# A nanobody against a Propionivibrio thermonuclease family protein

A phenylalanine projects from a helix of the target, a thermonuclease family protein from Propionivibrio, into a cluster of side chains on the starting nanobody. Binding has not been measured, so every structure and outcome here is a computed prediction.

Target sequence: MSFRVFLKNLYCLIFSLAAGSAPAHADIVSGRVVAITDGNTLTLLDATNRRHKVRLAGIDAPELAQDFGQKARTNLSALAFNRQAVADCREFDRYQRELCLVTVSGKDIGLEQVRNGMAWLYPKFSVDQTPQARADYEQAEFQAKIRRFGLWNSKNPTPPWVWRHGLPEE

Starting binder: EVQLVESGGGLVQPGGSLRLSCTASGMRFSIYALGWYRQAPGNQRELAATISSSGLTLYADSVKGRFTISRDKNTVYLQMNSLKPEDTAVYYCHLAEEDDGGELFDYWGQGTQVTVSS

That phenylalanine is target F142, which initially meets binder A33, T50, S52, L56 and L58. The binder's CDR3 reaches the target loop that follows the helix. Numbering is sequential along each chain and follows no antibody scheme. Each variant is made from the incumbent, the best binder so far.

## CDR2 at the helix, CDR3 at the loop

True or false: S to F at position 52, together with G to V at position 102, changes binding very little? False; predicted binding deteriorates sharply. Binder S52 lies against target F142, while binder G102 only grazes target P157. The variant cannot be placed reliably on the target. Phenylalanine may crowd the helix, or valine may restrict a flexible CDR3 turn, but the two effects cannot be separated.

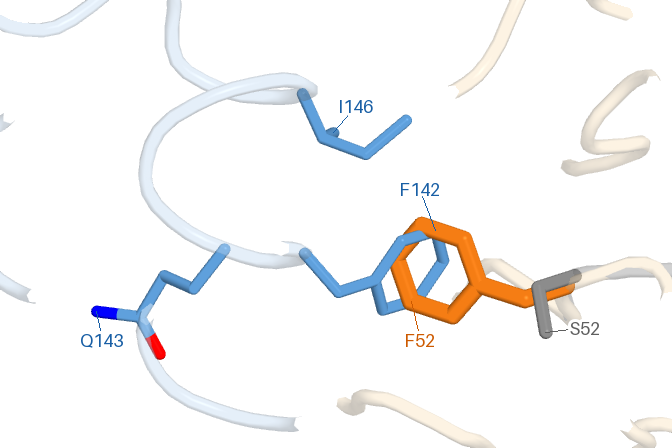
S to F at position 52, overlaid on the earlier pose, with the old side chain gray, the new one orange, and target F142, Q143 and I146 blue. Dashes in these pictures mark polar contacts in a single prediction; the discussion ignores those that don't recur across predictions.

Would D to E at position 106 compromise the binder's hold? Yes, severely, according to the prediction. Binder D106 in CDR3 forms a salt bridge with target R148, whereas the glutamate variant has no dependable pose. Both side chains are negative, which suggests that the shorter reach of aspartate matters.

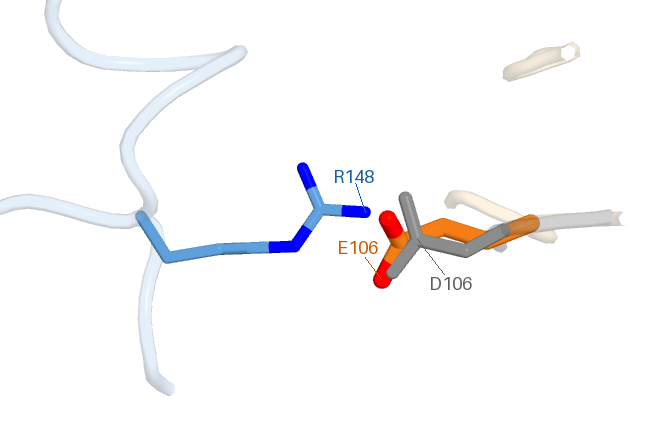
D to E at position 106, overlaid on the earlier pose beside target R148.

What is the binding consequence of T to A at position 57? Greatly reduced predicted binding. Binder T57 in CDR2 makes a backbone hydrogen bond to target Q139, and with alanine the placement becomes uncertain. Alanine retains the backbone groups, so this contact does not explain the loss. Threonine's branched side chain may help shape the strand.

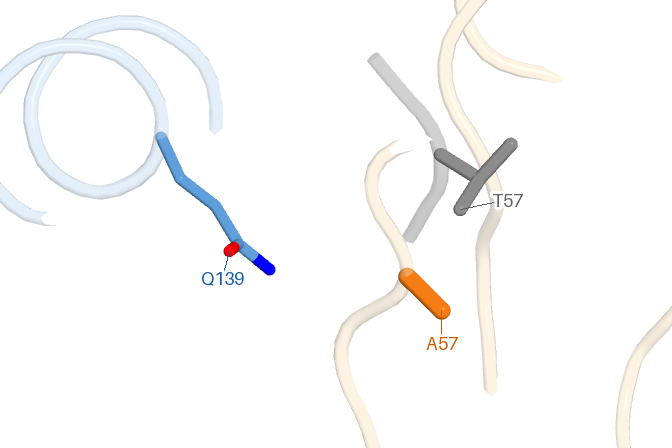
T to A at position 57, with target Q139.

Is S to T at position 53 likely to strengthen binding? Yes, the predicted gain is large, and this variant becomes the incumbent. Neither residue keeps a steady contact with the target, but binder Y32 in CDR1 now rests against target F142, K145 and I146. The added methyl group may act indirectly, adjusting how CDR2 and CDR1 sit together.

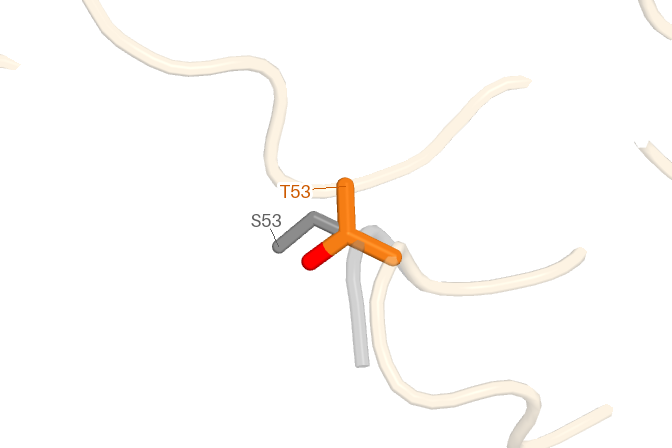
S to T at position 53, with no target residue close enough to draw.

True or false: S to V at position 52, with E to I at position 103, leaves binding much as it is? False; modelled binding is far weaker. In the incumbent, S52 touches target F142, and E103 lies against and hydrogen bonds to target N156. The variant finds no convincing pose. Isoleucine cannot make a side-chain hydrogen bond, and valine may be too bulky beside the ring, so either mutation could be responsible.

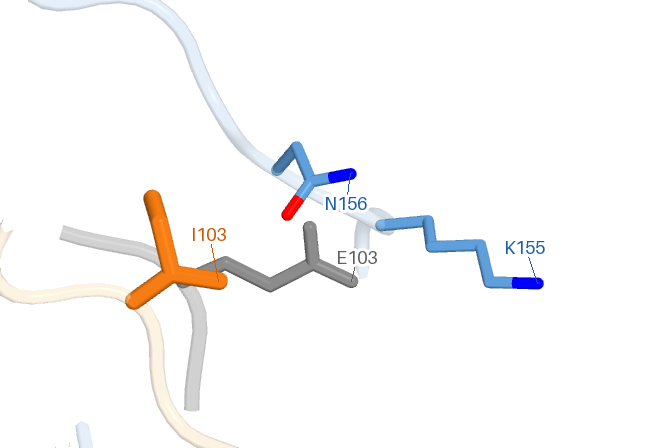
E to I at position 103, with target K155 and N156.

## The helix face from E138 to I146

Would A to L at position 96 compromise the hold? Unlikely; it is predicted to tighten, and L96 joins T53 in the incumbent. Alanine at this CDR3 position just brushes target I146, while leucine lightly reaches target K145 and R148 as well. Target I146 also gains contact with binder L58 and loses it with binder Y32. Leucine plausibly fills spare room near the end of the helix.

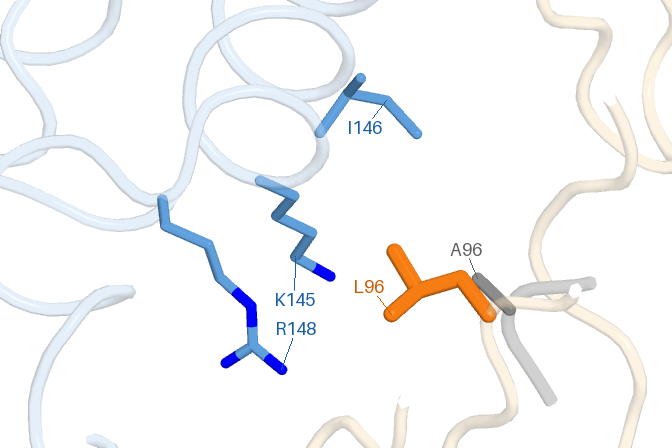
A to L at position 96, with target K145, I146 and R148.

What does L to T at position 56 do to binding? It reduces predicted binding. Binder L56 covers target E138 and F142, whereas threonine meets Q139 and F142. Elsewhere, binder A33 gains contact with target F142, and binder E103 shifts from target N156 to K155. The shorter, more polar threonine probably shields the aromatic ring less well.

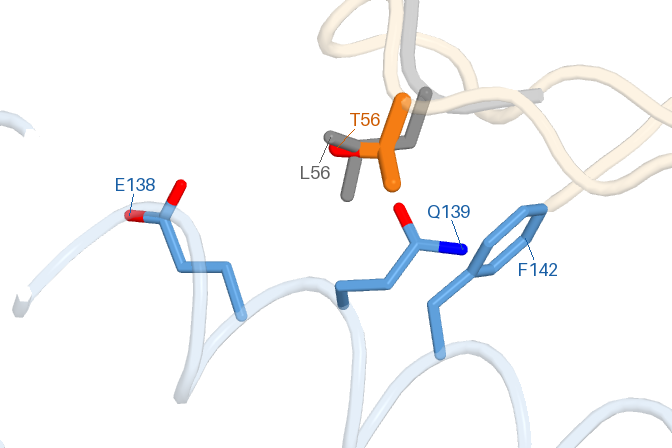
L to T at position 56, with target E138, Q139 and F142.

Is L to F at position 96 likely to strengthen binding? No, it is expected to weaken it. Phenylalanine presses more fully on target K145 and I146 but no longer reaches R148. Although binder A33 gains target F142, binder Y32 loses F142 and K145, and binder L56 loses target E138. The rigid ring seems to improve its own packing at the expense of other residues.

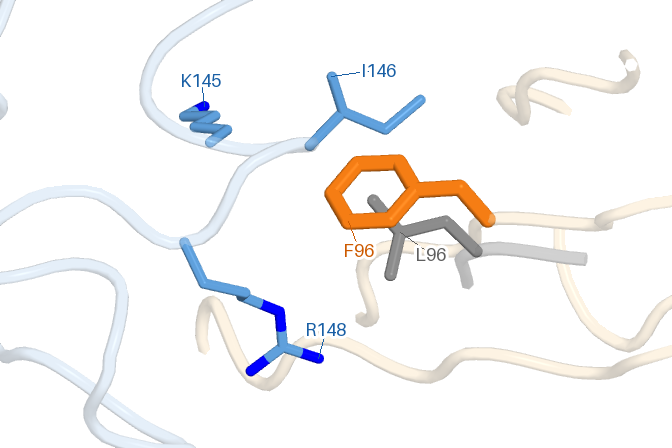
L to F at position 96, with target K145, I146 and R148.

True or false: Y to L at position 32 changes binding very little? True, as modelled, and the incumbent keeps Y32. Leucine meets target F142 and K145 just as tyrosine does, while binder A33 gains F142 and binder L96 settles against target I146. A sizeable nonpolar surface appears sufficient here, without the ring or its hydroxyl.

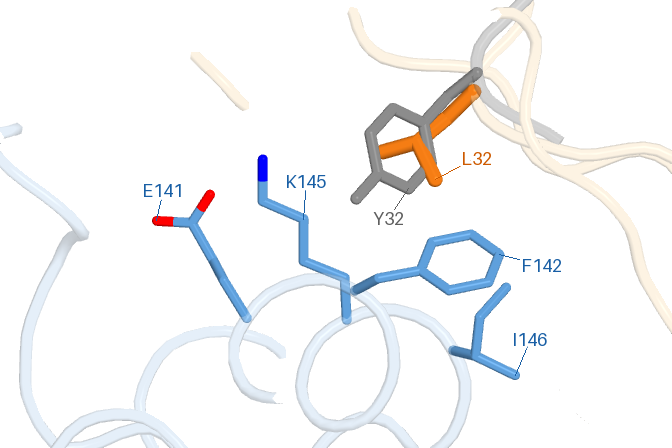
Y to L at position 32, with target E141, F142, K145 and I146.

## The patch around Q143

Would L to F at position 58 compromise the hold? Yes, the predicted hold loosens. Both residues at this CDR2 position contact target Q143 and I146, and binder L96 and E103 even gain packing on target I146 and K155, respectively. The contacts do not explain the decline, though a flat ring may fit less comfortably than leucine.

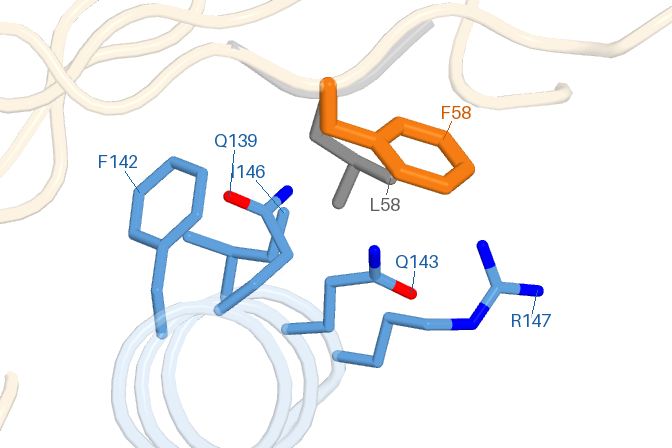
L to F at position 58, with target Q139, F142, Q143, I146 and R147.

How does binding respond to L to G at position 58? It falls steeply in the prediction. Leucine's packing against target Q143 and I146 gives way to glancing contact with F142 and Q143, although binder L96 closes on target I146. Removing the side chain probably leaves a gap over the helix and may loosen the binder's backbone.

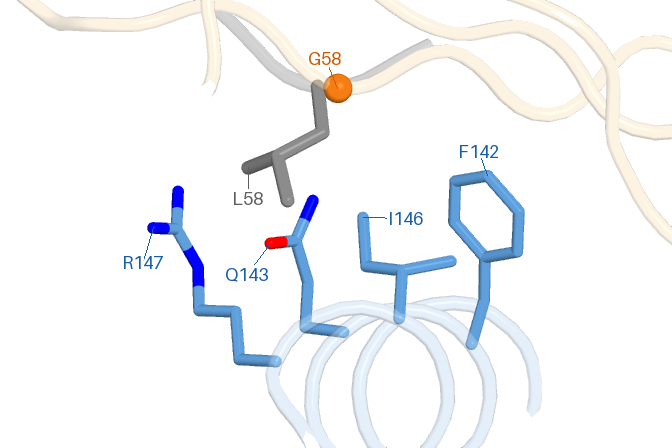
L to G at position 58, with target F142, Q143, I146 and R147.

## The loop around T158 and the neighbouring helix

Is E to S at position 98, with G to N at position 101, likely to strengthen binding? Yes, predicted binding improves, and both mutations enter the incumbent. Binder E98 gives up a salt bridge with target K145, and serine makes no lasting contact. Binder G101 only skims target P157 and P159, whereas N101 forms a backbone-to-backbone hydrogen bond with target T158. Binder E103 moves from target N156 to K155. The pair may favor a better-fitting CDR3 shape, but neither mutation can be credited alone.

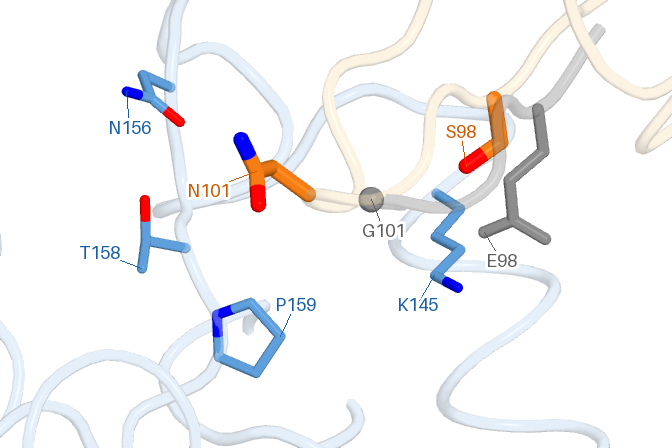
G to N at position 101 and E to S at position 98, with target K145, N156, T158 and P159.

True or false: L to S at position 58, with N to D at position 101, makes little difference? False; computed binding deteriorates greatly. Binder L58 now spans target F142, Q143 and I146, and serine offers only a hydrogen bond to Q143. Binder D101 loses the bond to target T158 and merely grazes P157 and P159, while binder E103 regains target N156. Lost nonpolar packing would fit the glycine result at position 58, though aspartate may contribute.

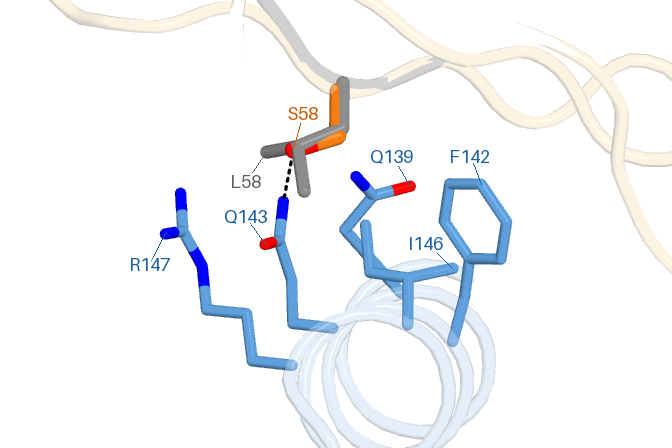
L to S at position 58, with target Q139, F142, Q143, I146 and R147.

Would S to G at position 52, with L to R at position 58, compromise the hold? Yes, a large loss is predicted. Both original residues touch target F142, but the variant adopts a different pose, with binder R58 against target F92 and binder G52 faintly touching target F92 and E98. A long, charged side chain may suit the original patch poorly, although the glycine could share the blame.

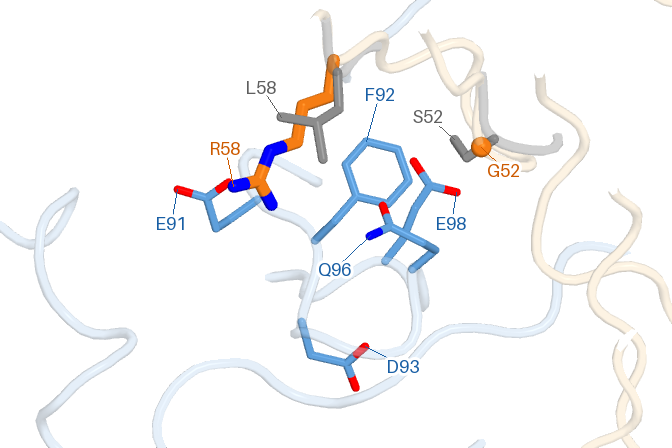
L to R at position 58 and S to G at position 52, with the old binder overlaid on the new pose beside target E91, F92, D93, Q96 and E98.

What follows from L to W at position 56, with N to D at position 101? Much weaker predicted binding. Tryptophan keeps target F142 but trades E138 for A135 and Q139. Aspartate exchanges the bond to target T158 for a backbone hydrogen bond to W161 and contact with V162, and binder L58 gains target R147. These new contacts may reflect a strained fit. Both variants carrying D101 fare poorly, but neither isolates it.

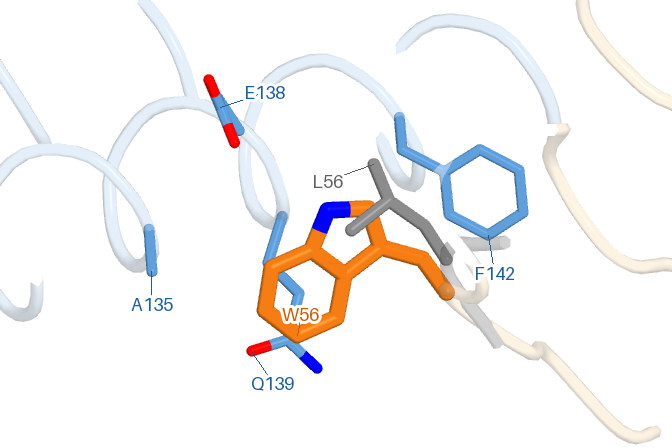
L to W at position 56, with target A135, E138, Q139 and F142.

Is L to I at position 58 likely to strengthen binding? No, it is predicted to be about neutral, so L58 stays. Isoleucine covers the same target F142, Q143 and I146, consistent with its similar size and nonpolar character. Binder A33 gains target F142, while binder N101 loses its bond to target T158, which suggests that this bond is dispensable.

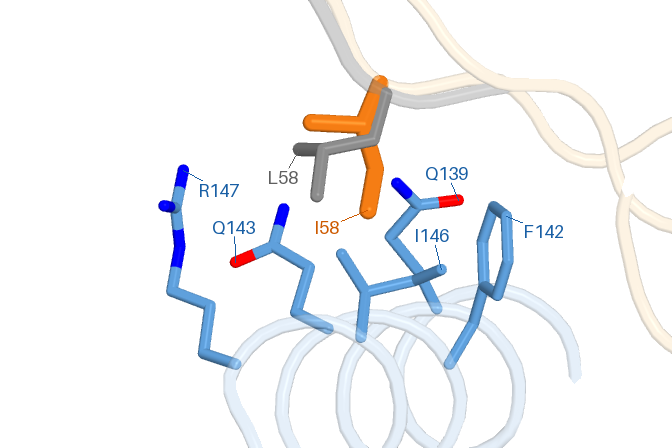
L to I at position 58, with target Q139, F142, Q143, I146 and R147.

## The whole interface

The best design carries S to T at position 53, A to L at position 96, E to S at position 98 and G to N at position 101. Its interface is confidently modelled, and its predicted binding is far better than that of the starting binder.

Final binder: EVQLVESGGGLVQPGGSLRLSCTASGMRFSIYALGWYRQAPGNQRELAATISTSGLTLYADSVKGRFTISRDKNTVYLQMNSLKPEDTAVYYCHLLESDDNGELFDYWGQGTQVTVSS

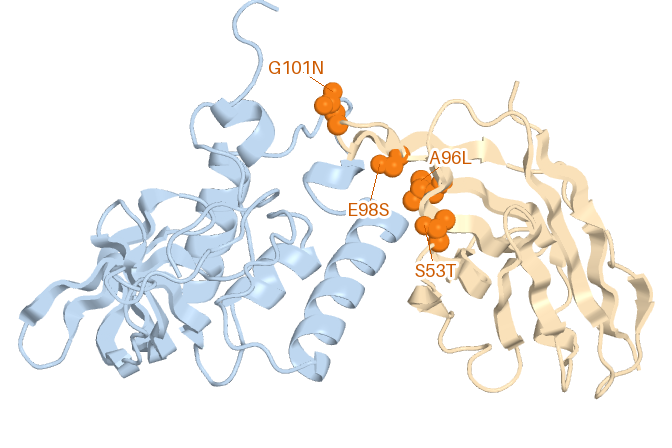
The final complex, with the target pale blue, the binder pale orange and the side chains that differ from the start as orange spheres.

The predictions favor a binder that surrounds target F142 and I146, here with Y32, T50, S52, L56, L58 and L96. Medium-sized aliphatic side chains suit this face: leucine or isoleucine at position 58, and leucine at 56 and 96. Position 32 accepts tyrosine or leucine. Threonine is favored at 57, by target Q139, and at 53, where it seems to help indirectly.

Along the target loop, the favored arrangement pairs binder D106 with target R148, sets binder L104 against target K145, R148 and W152, and rests binder E103 on target K155. Binder S98 and N101 are supported as a pair.

The predictions disfavor phenylalanine at 58 or 96, glycine at 58, threonine at 56, alanine at 57 and glutamate at 106. Replacing binder S52, putting a polar residue at 58 or placing aspartate at 101 also looks risky, although that evidence comes only from paired mutations.